The binder covers a mostly helical patch on a bacterial helix-hairpin-helix domain-containing protein. Two prolines, a leucine, a tyrosine and a valine give this surface its nonpolar character, and a glutamine and several charged side chains lie alongside them.

The target sequence is: MNNTTDVNQASCDDLLMLPGITLAQAKRIMSYIEKHNGFQTKEEFLDYLPSIGVLPQYYVKIEPLVHVIPLPPTWMKETSSSMPKSTRILDL

The starting design, a 63-residue minibinder, is: PSAMARMNMEIMKGMTPDEQKLSIRYYRKFPKAFGVVSKEDKRAFDAFVVETEANVAAAEAAQ

The predicted pose of the binder on its target:
Amino acid sequence: MNNTTDVNQASCDDLLMLPGITLAQAKRIMSYIEKHNGFQTKEEFLDYLPSIGVLPQYYVKIEPLVHVIPLPPTWMKETSSSMPKSTRILDL
Amino acid sequence: PSAMARMNMEIMKGMTPDEQKLSIRYYRKFPKAFGVVSKEDKRAFDAFVVETEANVAAAEAAQ
């Protein structure tokens, strides 16, 4: 089973290894991650690709190479409200 | 059909059945990203999608 790249933890080099991703696009992805505390779902990441100009022929090649794990530490510490991962039992 | 739509149809012909299924899902979500703008583009690409889905179904049945 092939390992996939966590988009939120990916380096610029990791992103450049994705098919059809230019340096400019990789930088835009990293900038988005910093500004928005990462992507929350794989669908969010893939839906972002058209906006930065990734050609559709590459969506199907990128999709199996990546996964998304949300970045709860920053917003979890800042809000102190219930966190998706640490409160998985959903006692609401 | 537009040059980009024709290019994407040519590229999709070379994909595996699984890749074709994913490409069709993305086409339905983002048709303009595939170069489908006019009604003529949509008619041509939709016909291609129907043929492609039929070919995928045949390939899956043969497995």

All structures and binding effects here are computed, not measured. Each mutant is made from the best design so far, the template, and compared with it.

## Mutant 1: S38T

S38T adds a methyl group to Ser38, in a binder loop. The starting design has no reliable placement on the target, so the serine has no assignable partners. Predicted binding after S38T is about the same. The mutant's placement is also uncertain, and the starting design remains the template.

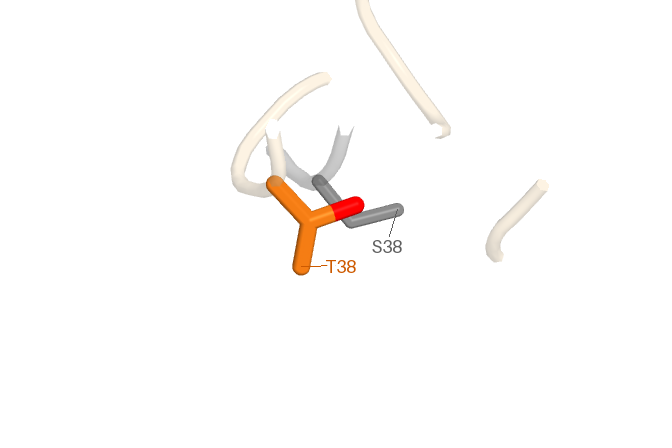
S38T, with no target residue near enough to draw; close-ups show the old side chain in gray, the new in orange and target residues in blue. Throughout, dashed lines are the polar contacts of just the one model drawn; the discussion ignores those that don't recur across predictions.

## Mutant 2: K29N

K29N replaces Lys29, on the binder's second helix, with a short, neutral amide. What the lysine touches is unknown at this stage. With K29N, the binder is expected to bind less tightly. Losing charge or reach could be responsible, but neither design docks convincingly enough to say. Lys29 stays.

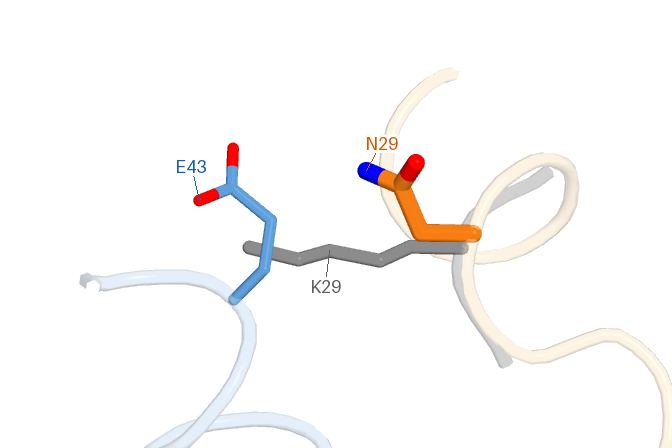
K29N near target Glu43, with the old binder superposed on the new pose.

## Mutant 3: F30I

F30I exchanges the ring of Phe30, a binder loop residue with no established contacts, for a branched aliphatic group. Predicted binding is down against the template. The complex is still poorly defined, so contacts cannot explain the loss, and the edit is dropped.

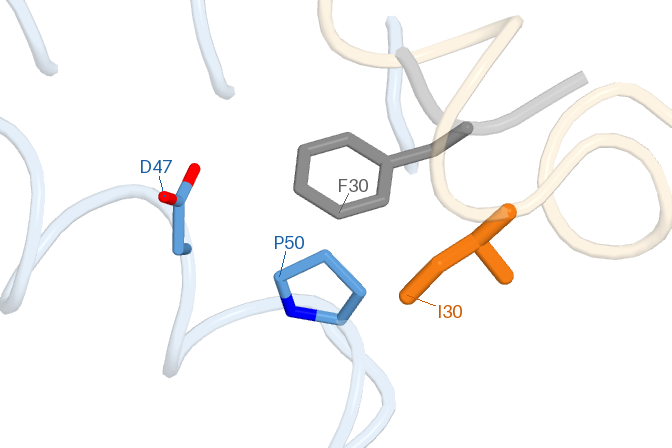
F30I beside target Asp47 and Pro50.

## Mutant 4: N8Q

N8Q lengthens Asn8, on the binder's first helix, by one methylene while keeping its amide. The asparagine's partners cannot be assigned. On the prediction, I'd call N8Q a big winner for binding the target.

The binder now settles into a well-defined pose, with Gln8 resting against target Pro56 and hydrogen bonding to target Gln57. The extra carbon plausibly brings the amide within reach of its partner while adding surface against the proline. This mutant becomes the template.

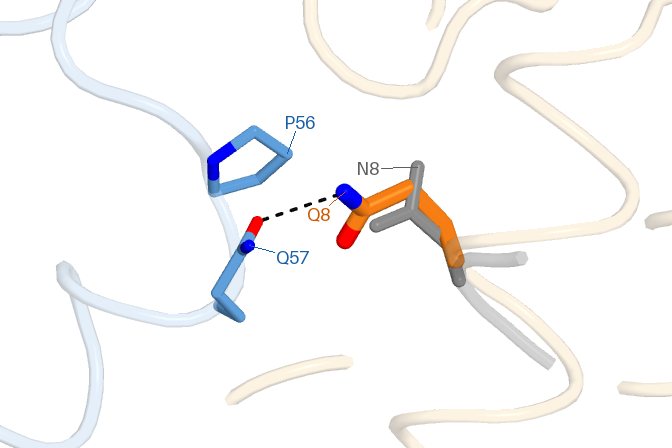
N8Q beside target Pro56 and Gln57.

## Mutant 5: F30A

F30A removes the ring of binder Phe30, which in the new template lies against target Asp47 and Pro50. Given F30A, the binder is predicted to bind the target worse. Ala30 makes no consistent contact, and binder Leu22 also loses its hold on target Val60. A methyl seems too small to cover this spot, so the edit is dropped.

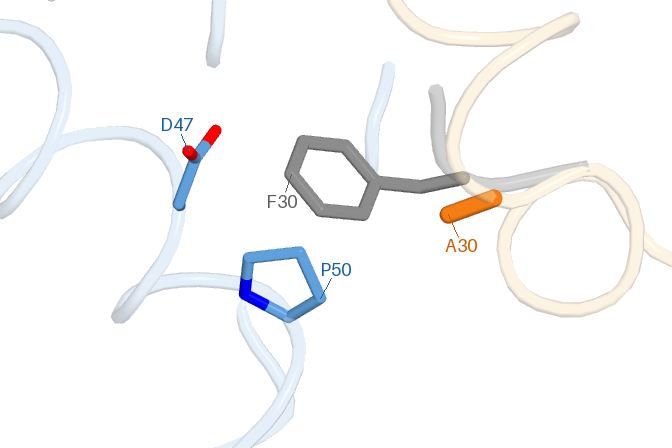
F30A with target Asp47 and Pro50.

## Mutant 6: F30R

F30R puts a long, positively charged side chain where binder Phe30 meets target Asp47 and Pro50. Modelled binding moves sharply downward relative to the template. Arg30 keeps contact with Pro50 but forms no salt bridge with Asp47. Its charged tip is probably in the wrong place to use the aspartate, and the template is unchanged.

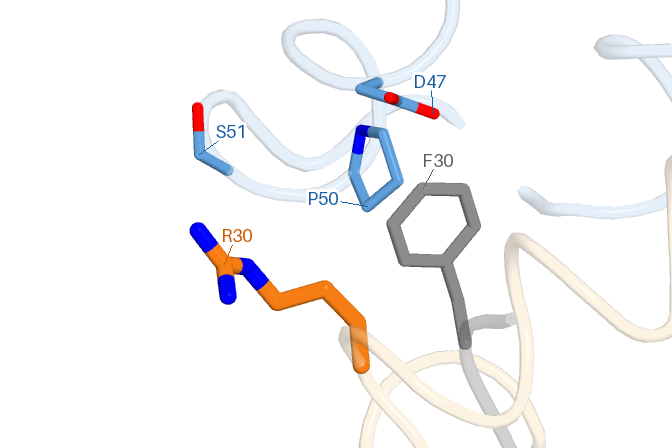
F30R with target Asp47, Pro50 and Ser51.

## Mutant 7: F30H

F30H swaps the same phenyl ring, over target Asp47 and Pro50, for a smaller, polar imidazole. Computed binding after F30H is stronger.

Binder His30 keeps both packing contacts and adds a hydrogen bond to Asp47. That likely suits a mixed site, offering a flat ring to the proline and a donor to the carboxylate. F30H joins N8Q in the template.

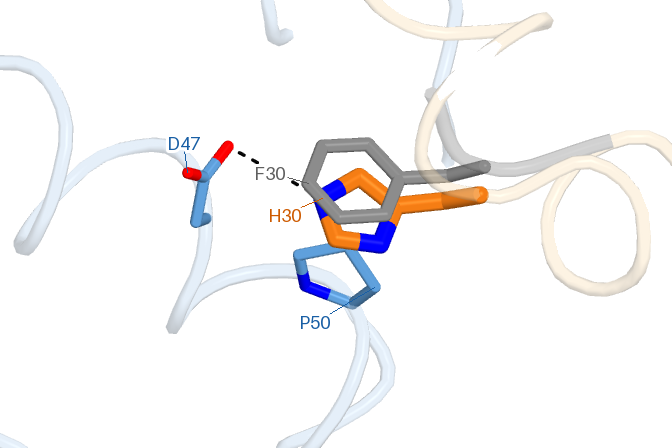
F30H with target Asp47 and Pro50.

## Mutant 8: F34V

F34V shortens Phe34, a binder loop residue that leans on target Pro56. With F34V, the binder is expected to bind much less tightly. Val34 only grazes the proline, and binder Tyr26 leaves target Leu46 for Pro50 and Pro56. I read this as the interface shifting around a gap left by the ring. Phe34 stays.

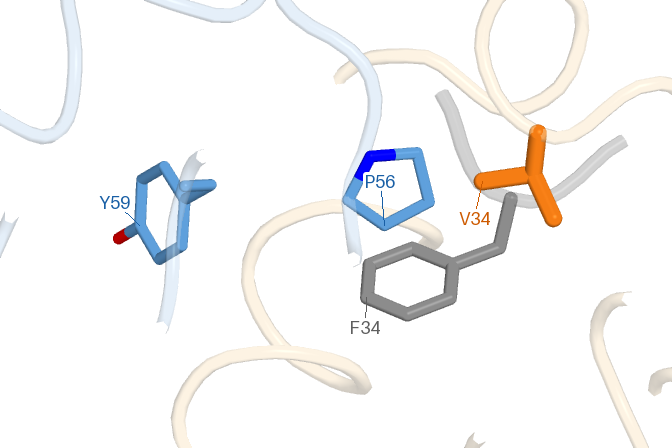
F34V beside target Pro56 and Tyr59.

## Mutant 9: K29Q

K29Q neutralizes binder Lys29, which now forms salt bridges with target Glu43 and Asp47 and lies against the latter. Predicted binding is far down against the template. Gln29 merely brushes the two acids. Both amides tried here lose ground, which suggests that this acidic edge needs the positive charge. The lysine is kept.

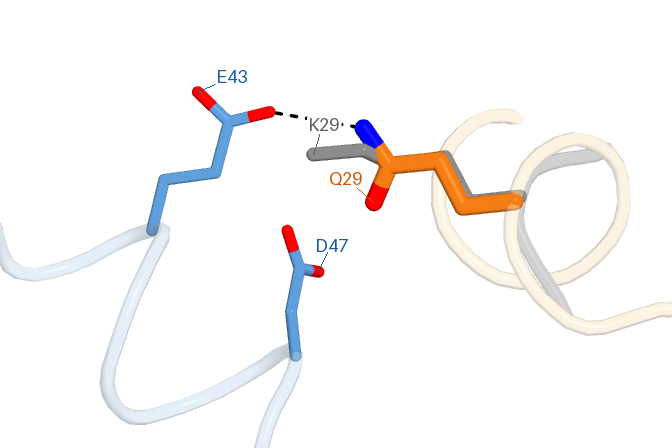
K29Q beside target Glu43 and Asp47.

## Mutant 10: M15S

M15S puts a small hydroxyl side chain in place of binder Met15, which reaches target Val60 from the loop between the first two helices. I'd call M15S a predicted loser for binding. Ser15 has no lasting contact with the target, presumably being too short and polar to cover the valine. The template keeps Met15.

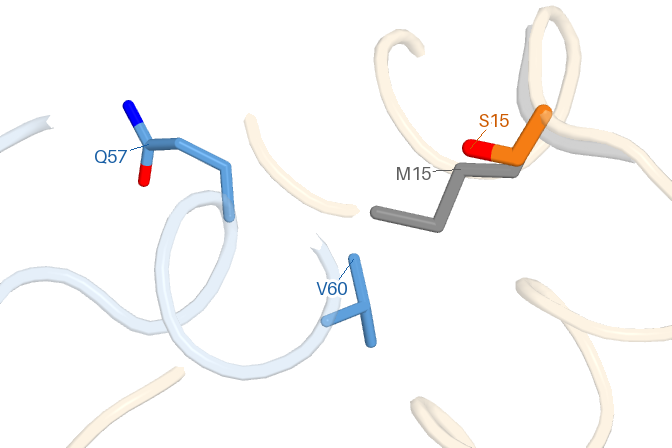
M15S with target Gln57 and Val60.

## Mutant 11: Y26K

Y26K places a lysine on the binder's second helix, where Tyr26 sits against target Leu46, Tyr59 and Val60. Given Y26K, the binder is predicted to bind far worse. It no longer has a trustworthy pose, so the lysine's contacts cannot be read. The likely cost is pushing a charge into a hydrophobic patch, and the edit is discarded.

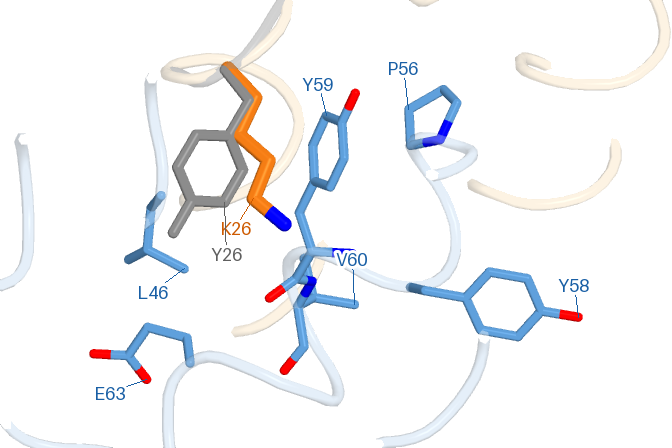
Y26K superposed on the template's pose, with target Leu46, Pro56, Tyr58, Tyr59, Val60 and Glu63.

## Mutant 12: S23M

S23M enlarges Ser23, which sits on the binder's second helix and only skims target Val60. Modelled binding moves downward from the template. Met23 does make contact with target Pro56, Gln57 and Val60, so the contacts alone do not explain the loss. It may crowd a region that other binder side chains already cover. Ser23 stays.

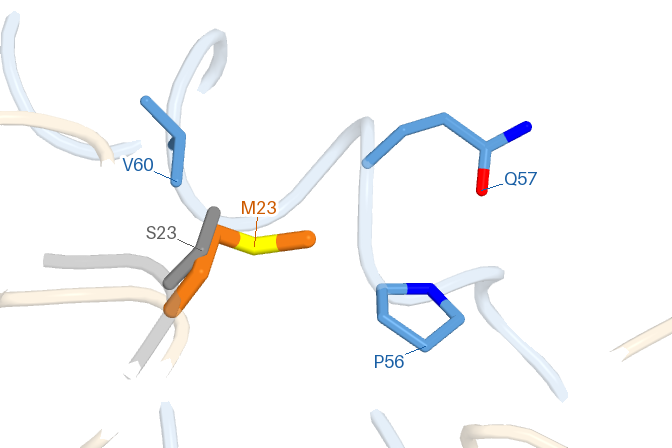
S23M with target Pro56, Gln57 and Val60.

## Mutant 13: A33K

A33K adds length and charge at Ala33, a binder loop residue in glancing contact with target Pro50, Pro56 and Tyr59. Predicted binding after A33K is much weaker, and the binder's placement becomes uncertain. The space between those rings may offer too little room or water for a lysine. The alanine is retained.

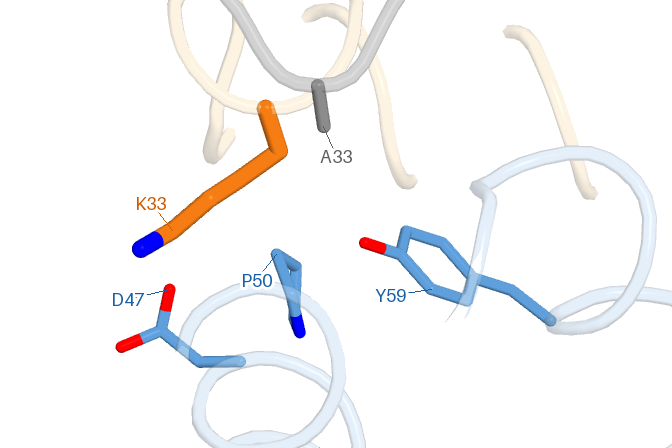
A33K with target Asp47, Pro50 and Tyr59.

## Mutant 14: M15K

M15K replaces binder Met15, on target Val60, with a similarly long side chain that ends in a charge. With M15K, the binder is expected to bind far less tightly, and no dependable pose remains. Taken with the serine result, this suggests that the position needs nonpolar character as well as reach. Repulsion from target Lys61 could contribute. The template stands.

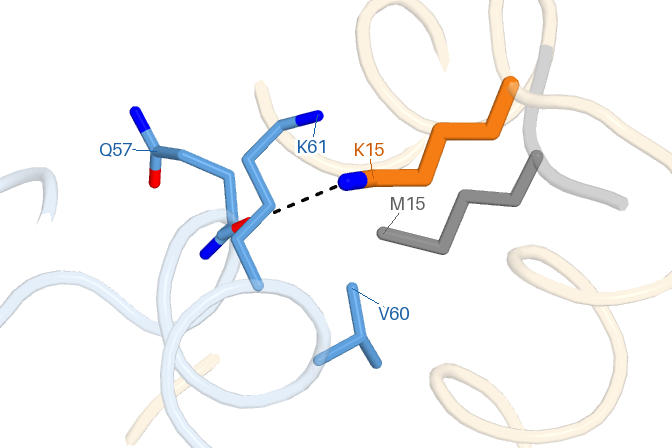
M15K with target Gln57, Val60 and Lys61.

## Mutant 15: F34D

F34D substitutes a small carboxylate for the ring of binder Phe34, which covers target Pro56. Computed binding is steeply down against the template, and the docking is no longer reliable. Since nonpolar valine also does badly here, the missing ring is probably the shared problem, with charge perhaps an added burden. The edit is dropped.

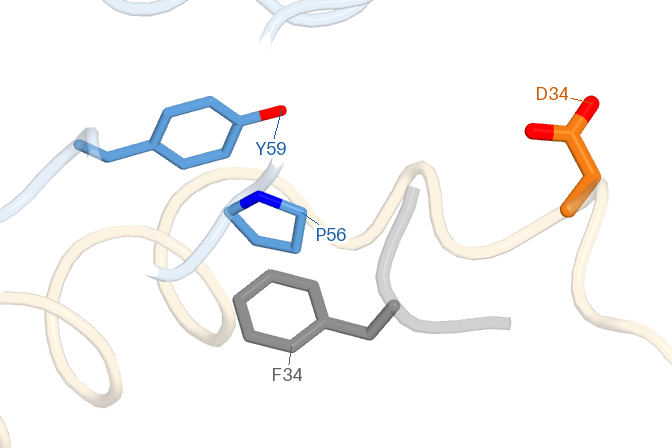
F34D superposed on the template's pose, with target Pro56 and Tyr59.

## Mutant 16: E19D

E19D takes one methylene from Glu19, on the binder's second helix, which contacts target Val60 and forms a salt bridge with target Lys61. I'd call E19D roughly neutral for predicted binding.

Asp19 still meets Val60, but the salt bridge is gone, as is the contact between binder Met15 and Val60. An exposed ion pair can be worth little, though the contacts do not explain why both losses are tolerated. The template keeps Glu19.

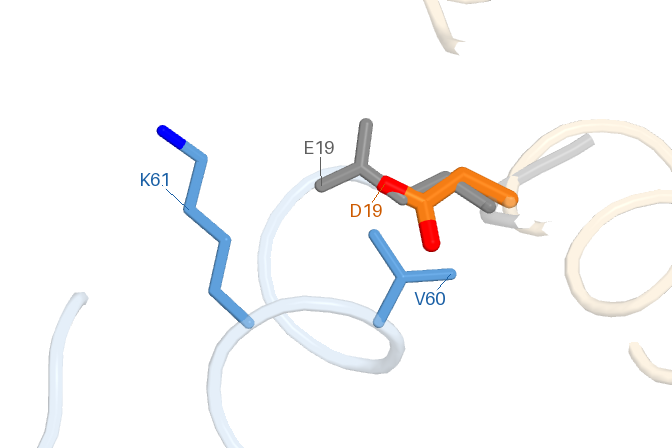
E19D beside target Val60 and Lys61.

## Mutant 17: H30W

H30W enlarges the ring of binder His30, which lies on target Asp47 and Pro50 and hydrogen bonds to the aspartate. Given H30W, the binder is expected to bind much worse. Trp30 touches both residues but lacks the hydrogen bond, and its bulk may be awkward too. Across the variants here, a compact ring with a well-placed donor seems the best fit. His30 stays.

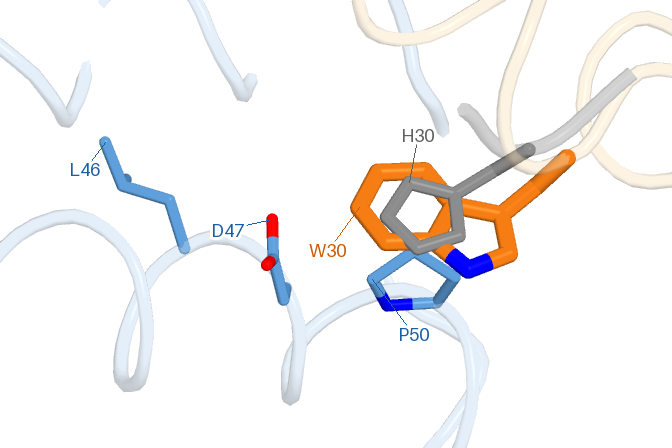
H30W with target Leu46, Asp47 and Pro50.

## Mutant 18: Y26M

Y26M trades the rigid ring of binder Tyr26, against target Leu46, Tyr59 and Val60, for a flexible thioether. Modelled binding moves strongly upward from the template.

Met26 keeps Leu46 and Tyr59, gives up Val60 and picks up target Pro50, while binder Phe34 gains a contact with target Tyr59. Methionine probably molds to the patch and lets its neighbor settle closer. Lysine is flexible too, so staying nonpolar appears essential. The edit is kept.

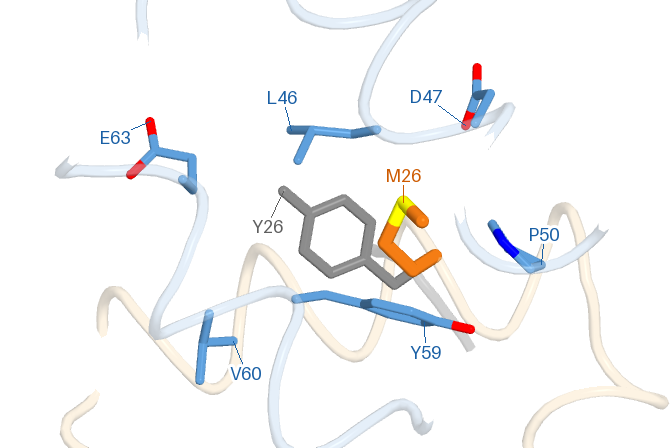
Y26M with target Leu46, Asp47, Pro50, Tyr59, Val60 and Glu63.

## The resulting design

The best design carries N8Q+Y26M+F30H. It has a confidently modelled interface and is predicted to bind far better than the starting design.

Its sequence is: PSAMARMQMEIMKGMTPDEQKLSIRMYRKHPKAFGVVSKEDKRAFDAFVVETEANVAAAEAAQ

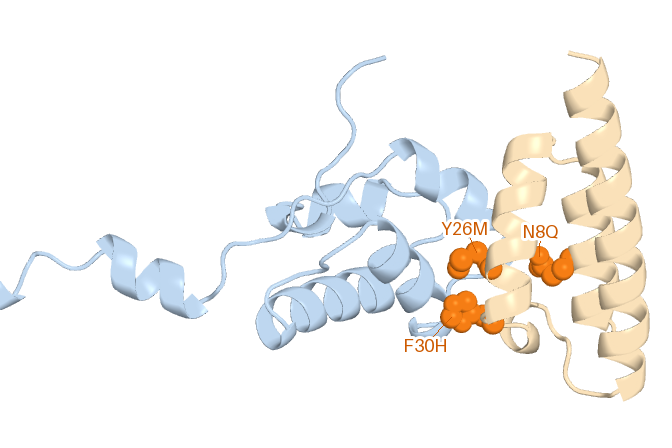
The whole final complex, with the target pale blue, the binder pale orange and side chains that differ from the start as orange spheres.

## What this target wants from a binder

The predictions favor nonpolar side chains over the target's hydrophobic surface: flexible Met26 on Leu46, Pro50 and Tyr59, aromatic Phe34 on Pro56 and Tyr59, and long Met15 on Val60. Binder Ile11 and Leu22 also line the interface, though neither is tested.

Around these, they favor polar groups with suitable reach. Binder Gln8 hydrogen bonds to target Gln57, while the compact ring of His30 and the positive charge of Lys29 both engage target Asp47. Binder position 19 appears more forgiving and accepts either acid.

They disfavor lysine at binder positions 15, 26 and 33, small replacements at 15, 30 and 34, and neutral amides at 29. Extra bulk also lowers predicted binding with arginine or tryptophan at 30, and with methionine at 23 even though it touches more of the target.